# Nanobody substitutions against an NAD(P)H-binding protein

Target, an NAD(P)H-binding protein or one domain of it: MIVVTGASGKLGHHVINELLKKVPAGQIVAAVRSPEKTADLAALGVQVRQADYTKPETLASAFSGAEKVLLISSNELGQRESNIRQ

Starting nanobody, numbered sequentially along the chain: QVQLVESGGGLVQAGGSLRLSCAASGSISNIYMMGWYRQAPGKERELVAAILLDGTILYADSVKGRFTISRDNAKNTVYLQMNSLKPEDTAVYYCNFFATPRGRSVSDAQNYWGKGTPVTVSS

A model of the two together, with the target as the first chain:
């Protein structure tokens, strides 16, 4: 299972669509601050989890069961792909 | 075991400055976030500042322009420079790392917390 942080932005949507070419949607978790604003990602069959830095317990929950994490910054300009861990 | 050791708190006059430090000891494999939270009496804990793995920095609106977060990745240390302190900044300040211990998988990432360092800003 792959967890994608910062998934609600344009780069995040692009990354998830690229991942869907390679892995089943059920193996992808979109970790976003406001899950209610990402119904389009849920409609693709990916899991959506909250990752809210003001509530640090959500970070641990978002990573639960992850084999790999892809970190995307929340800023679309200057965003960089973060290292996959594992 | 990973342990966080905070320093730099204390009593200061309004308008003054303090520098908080927090170093992680033990074997950490990956640090996804380093941050500072604070809790005033009778209030919920709130985020003050954080640095994400990709270098993105977040500040609470109430401290933006006055506080600066920084890190030294070689020492697994995070800092908080607090300038132009106000009585409203009085709280216990906690450092937080969201990280994976060495030899563990990414699914074992967890929050590590310091014991807290009191900061009192007198008017």
């Amino acid at each position: 299972m792959i967890v994608v942080t910062g998934a609600s932005g344009k780069l995040g949507h692009h990354v998830i669509n690229e991942l869907l070419k390679k892995v089943p949607a059920g193996q992808i978790v979109a970790a976003v601050r406001s899950p209610e604003k990402t119904a389009d990602l849920a409609a693709l069959g990916v899991q959506v989890r909250q990752a809210d830095y003001t509530k640090p317990e959500t970070l641990a929950s978002a990573f639960s069961g992850a084999e790999k994490v892809l970190l995307i910054s929340s800023n679309e300009l200057g965003q960089r792909e973060s290292n996959i861990r594992q | 075991q990973v342990q966080l050791v905070e320093s730099g708190g204390g009593l200061v006059q309004a308008g003054g400055s303090l520098r908080l430090s927090c170093a992680a000891s033990g074997s950490i494999s990956n640090i996804y976030m380093m941050g500072w939270y604070r809790q005033a009496p009778g209030k919920e804990r709130e985020l003050v500042a954080a640095i994400l793995l990709d270098g993105t920095i977040l500040y609470a609106d109430s401290v933006k322009g006055r506080f600066t977060i920084s890190r030294d990745n070689a020492k697994n240390t995070v800092y908080l420079q607090m300038n132009s302190l106000k009585p409203e900044d009085t709280a216990v300040y906690y450092c937080n790392f969201f990280a994976t211990p060495r030899g563990r998988s990414v699914s074992d990432a967890q929050n590590y917390w310091g014991k807290g360092t009191p900061v009192t800003v007198s008017s």

Nothing was measured in a laboratory: structures and outcomes alike were computed.

## Trial 1: L52D+T56V

L52D+T56V brought a predicted gain in complex formation and was carried forward. In CDR2, L52 had packed on target Y53, and aspartate kept that contact while adding a hydrogen bond. T56 had only grazed target S73, whereas valine packed on S73 and R80. Either could have helped, although framework R45 lost its salt bridge to target E57.

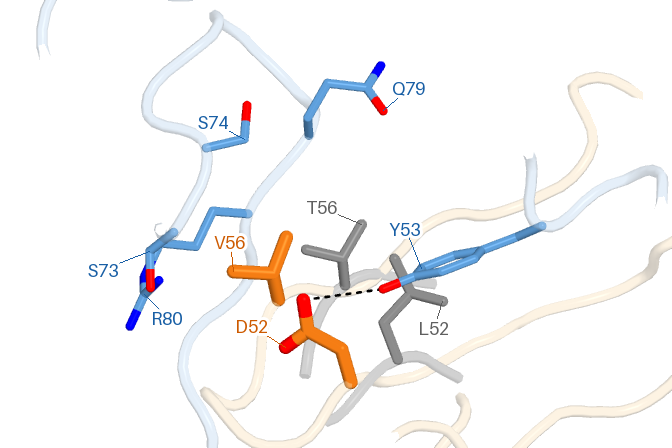
L52D and T56V near target Y53, S73 and R80, with old side chains gray, new ones orange and target residues blue. Throughout, dashed lines are the polar contacts of just the one model drawn; the text goes by what most predictions agree on, which may be fewer bonds.

## Trial 2: Y32P+A50S

The Y32P+A50S variant was predicted to bind less strongly and was dropped. Y32 in CDR1 had rested on target F63, and A50 in CDR2 on target Y53. The variant had no reliable pose, so a loop constrained by proline and a newly polar contact both remained possible causes.

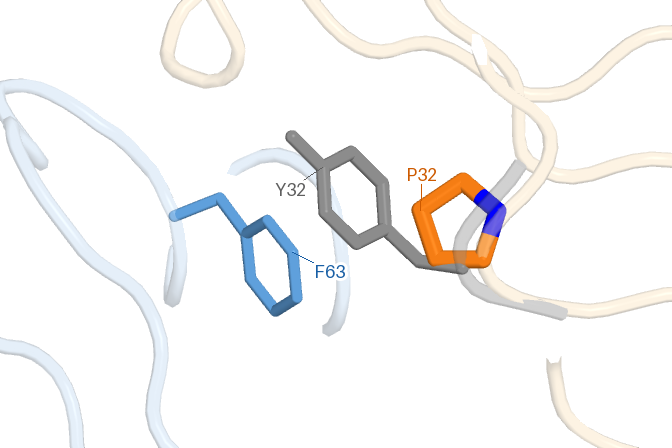
Y32P beside target F63.

## Trial 3: Y32T+V56A

With Y32T+V56A, predicted binding was essentially unaffected, and the running best stayed. Threonine still reached target F63, while alanine kept target S73 and exchanged R80 for L77. Binder D52 lost its hydrogen bond to target Y53. Apparently neither that bond nor a ring at binder position 32 was indispensable, though offsetting effects were possible.

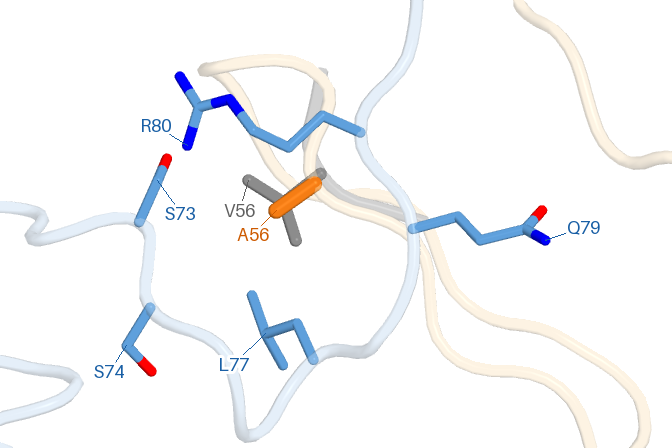
V56A near target S73, L77 and R80.

## Trial 4: S107W

In predicted binding, S107W was a large step backward and was discarded. S107 in CDR3 had lain against target G65 and A66, and tryptophan gave no trustworthy pose. Such a close approach to the target's loop probably left no room for a bulky indole.

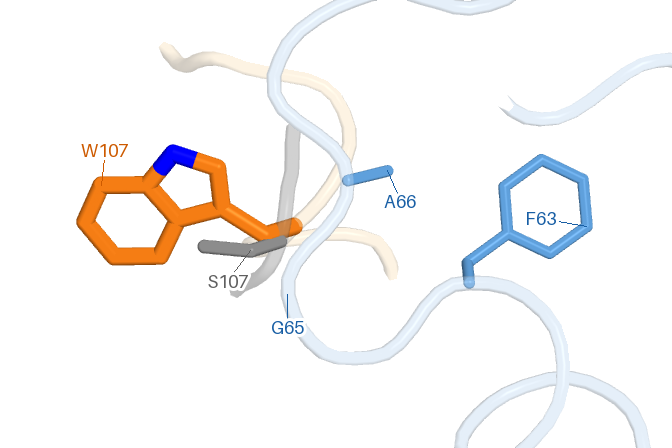
S107W beside target F63, G65 and A66.

## Trial 5: F98T

The F98T variant seemed, by prediction, to bind far less strongly than the running best, which stayed. F98 in CDR3 had covered target L59, A60 and F63, a hydrophobic patch on a helix. No dependable pose emerged, plausibly because small, polar threonine could not cover that surface.

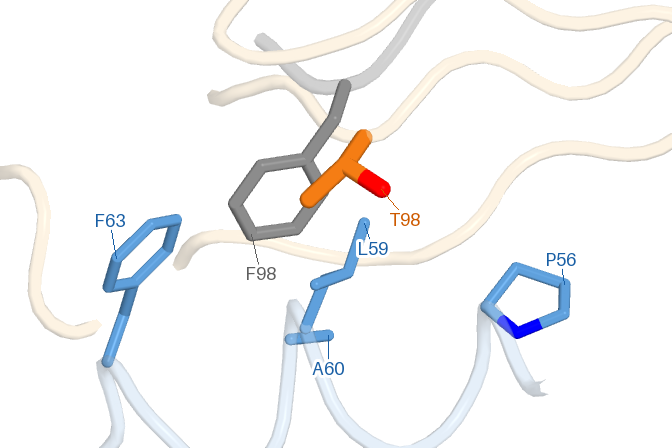
F98T facing target L59, A60 and F63.

## Trial 6: D54N+G55S+Y59F+S107G

Modelling D54N+G55S+Y59F+S107G suggested better binding, and all four were kept. D54 in CDR2 had by now only brushed target L71, I72 and S73, but asparagine hydrogen-bonded to the L71 backbone. G107 replaced serine's packing with a backbone-to-backbone hydrogen bond to target A66. Binder positions 55 and 59 had no steady contact before or after. The new bonds offered a likely explanation, but no substitution was tested alone.

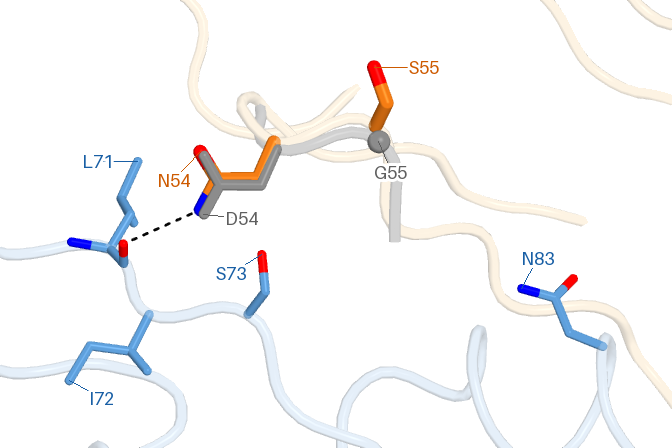
D54N and G55S near target L71, I72, S73 and N83.

## Trial 7: N54W+S55V+F98A+V106F

N54W+S55V+F98A+V106F produced a large predicted loss and was dropped. It removed the amide bonded to target L71 and the ring covering the helical patch. It also enlarged V106 in CDR3, which had fitted against target A66, E67, K68 and V69. No reliable pose remained. Given trial 5, losing binder F98 might have sufficed, but the effects could not be separated.

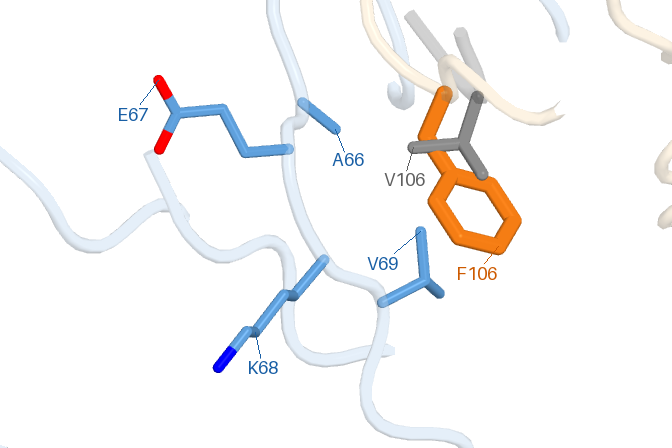
V106F beside target A66, E67, K68 and V69.

## Trial 8: L58K

The L58K variant was expected to bind more strongly and became the running best. L58 in CDR2 had packed on target Y53, whereas lysine barely reached Y53 and T54. The contacts did not explain the gain.

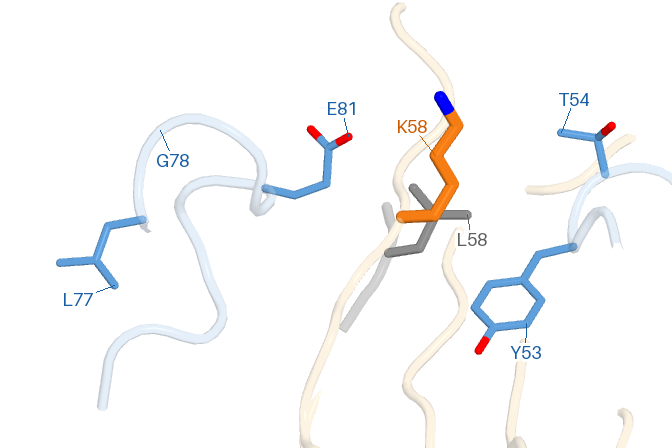
L58K near target Y53, T54 and E81.

## Trial 9: F59N

With F59N, modelled binding stayed about the same, and phenylalanine was retained. Neither side chain at this CDR2 position touched the target steadily, which probably explained why such different chemistry mattered so little.

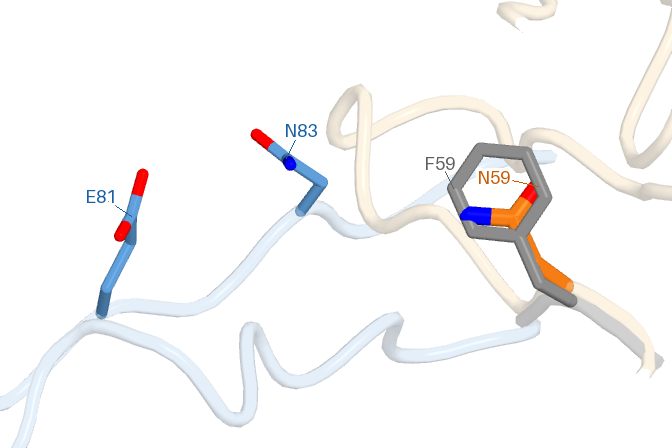
F59N with target E81 and N83.

## Trial 10: M33P

For predicted binding, M33P was a step backward and was not kept. M33 in CDR1 had packed on target Y53. Proline touched both Y53 and L59, but binder D52 lost its hydrogen bond to Y53. Since that loss had been tolerated in trial 3, proline's short reach or rigid backbone may have mattered more.

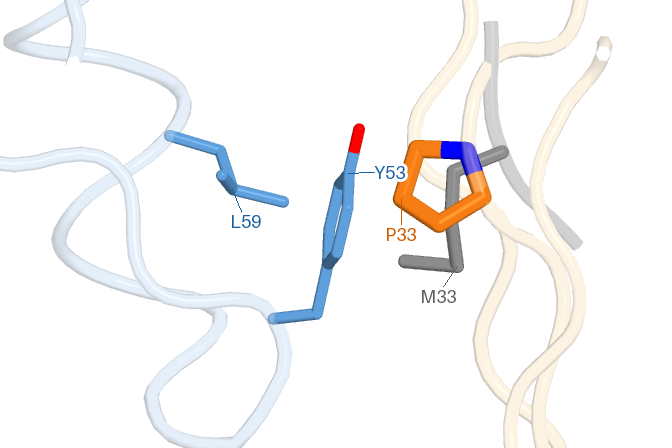
M33P beside target Y53 and L59.

## Trial 11: F98N

F98N appeared in the computation to bind far more weakly than the running best and was discarded. Asparagine still touched target L59 and F63 but lost A60. As with threonine, a small polar group seemed a poor substitute for a ring on this hydrophobic surface.

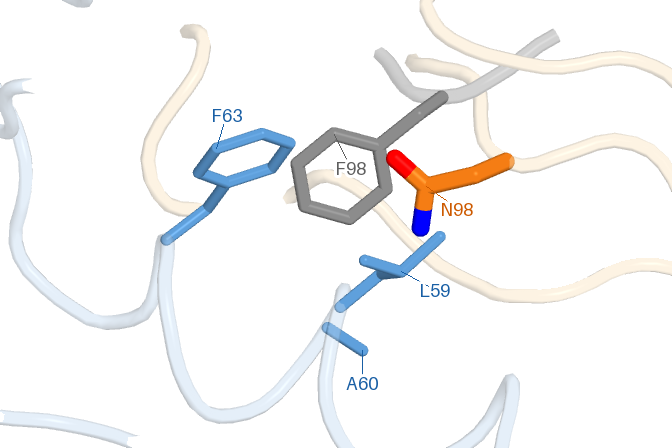
F98N facing target L59, A60 and F63.

## Trial 12: N54W+F98L

Modelling N54W+F98L suggested poorer binding, so the running best stayed. N54 had by now packed on target S73, and tryptophan lay on L71 instead. Leucine preserved the contacts with target L59, A60 and F63, while binder D52 lost its bond to target Y53. The decline was milder than with threonine or asparagine at binder position 98, consistent with a need for hydrophobic bulk, but neither substitution could be blamed alone.

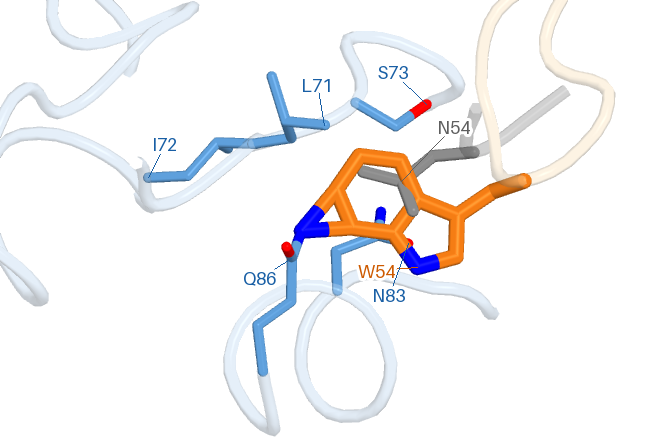
N54W near target L71, S73 and N83.

## Trial 13: I51V

I51V made no real difference to predicted complex formation and was not adopted. Neither residue at this CDR2 position made steady target contact, so trimming a methyl group presumably mattered little. Binder Y32 gained contact with target V69, and binder M33 with target L59, without evident benefit.

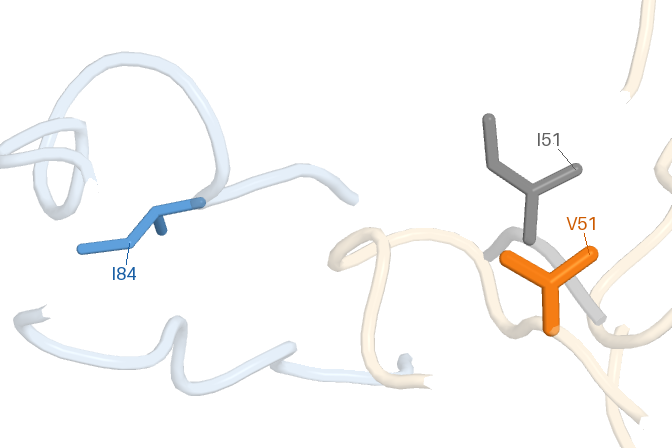
I51V with target I84.

## Trial 14: M33Y

The M33Y variant was predicted to bind more strongly and was carried forward. Methionine had packed on target Y53, while tyrosine spanned Y53 and L59. Binder D52 and N54 also gained hydrogen bonds to target S73. Proline had touched the same two residues and fared worse, so the benefit probably came from the broad ring or the accompanying CDR2 bonds.

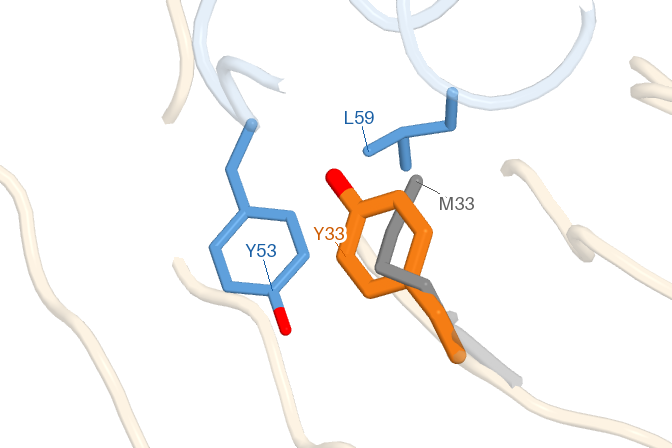
M33Y beside target Y53 and L59.

## Trial 15: Y32F

With Y32F, predicted binding improved, and the substitution was kept. Tyrosine had packed on target F63 and R85, and phenylalanine added V69 and L71. Binder N30 gained contact with target R85, while binder V106 lost target F63. Removing the hydroxyl plausibly let the ring settle further among nonpolar side chains.

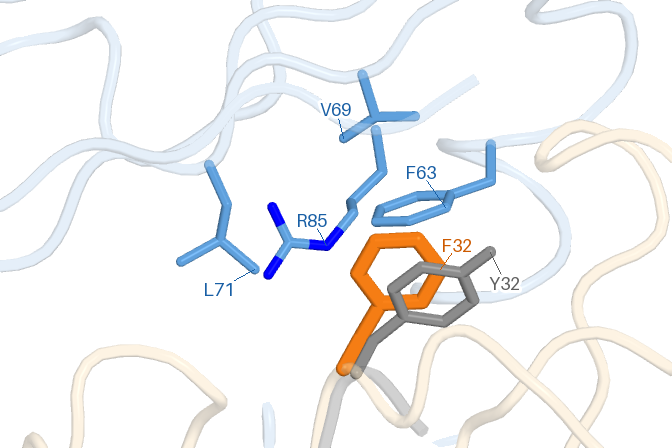
Y32F among target F63, V69, L71 and R85.

## Trial 16: L53I+V56L+F98I+V106A

In computed binding, L53I+V56L+F98I+V106A fell far behind the running best and was dropped. Binder L53 had packed on target L71 and N83, and V56 on target S73, S74 and N75. F98 had covered the helical patch, and V106 had touched target A66 through V69, R85 and Q86. No credible pose survived. All four replacements were hydrophobic, suggesting that shape and size also mattered, though the damaging substitution was not isolated.

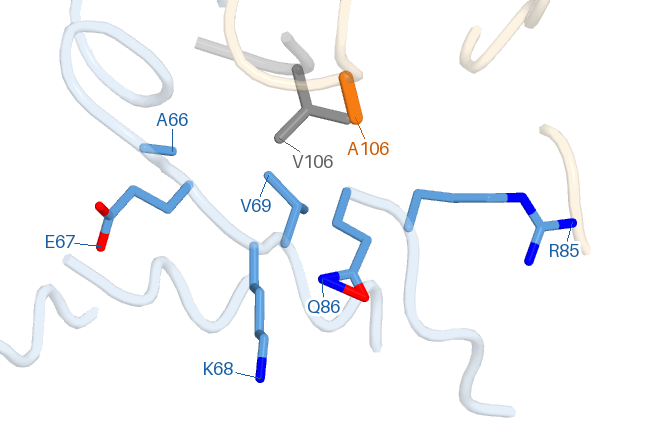
V106A, overlaid on the earlier design's pose, near target A66 through V69, R85 and Q86.

## The resulting design

The best design came from trial 15 and carried Y32F+M33Y+L52D+D54N+G55S+T56V+L58K+Y59F+S107G. It had a confidently modelled interface and far better predicted binding than the start.

Final sequence: QVQLVESGGGLVQAGGSLRLSCAASGSISNIFYMGWYRQAPGKERELVAAIDLNSVIKFADSVKGRFTISRDNAKNTVYLQMNSLKPEDTAVYYCNFFATPRGRSVGDAQNYWGKGTPVTVSS

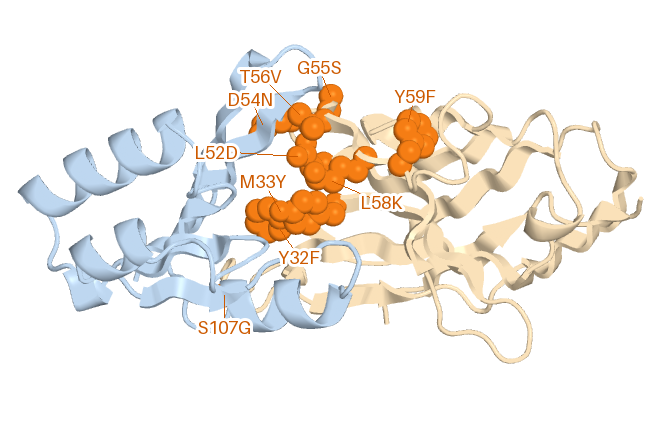
The whole final complex, with the target pale blue, the binder pale orange and side chains that differ from the start as orange spheres.

## What the predictions favored

The predictions favored aromatic cover for the target's hydrophobic surface: binder F98 on L59, A60 and F63, binder F32 on F63, V69 and L71, and binder Y33 on Y53, L59 and L71.

Along the target's strands, the favored design combined hydrogen bonding with aliphatic packing. Binder D52 bonded to target S73, and binder N54 to S73, N83 and the backbones of L71 and E81, with binder L53 and V56 packed alongside. At the target loop around A66, binder V106 supplied compact packing and G107 a backbone bond. Lysine was preferred to leucine at binder position 58, for unclear reasons.

Unchanged binder residues completed the interface, though their importance was untested. Y37 bonded to the target Y53 backbone, L47 packed on target T54, R45 paired with target E57, and Y37, N111 and W113 surrounded target P56.

The clearest things to avoid in the binder were small polar residues at 98, tryptophan at 107 and proline at 33. Proline at 32 and tryptophan at 54 were suspect, but appeared only alongside other substitutions. The substitutions tried alone at 51 and 59 made little predicted difference.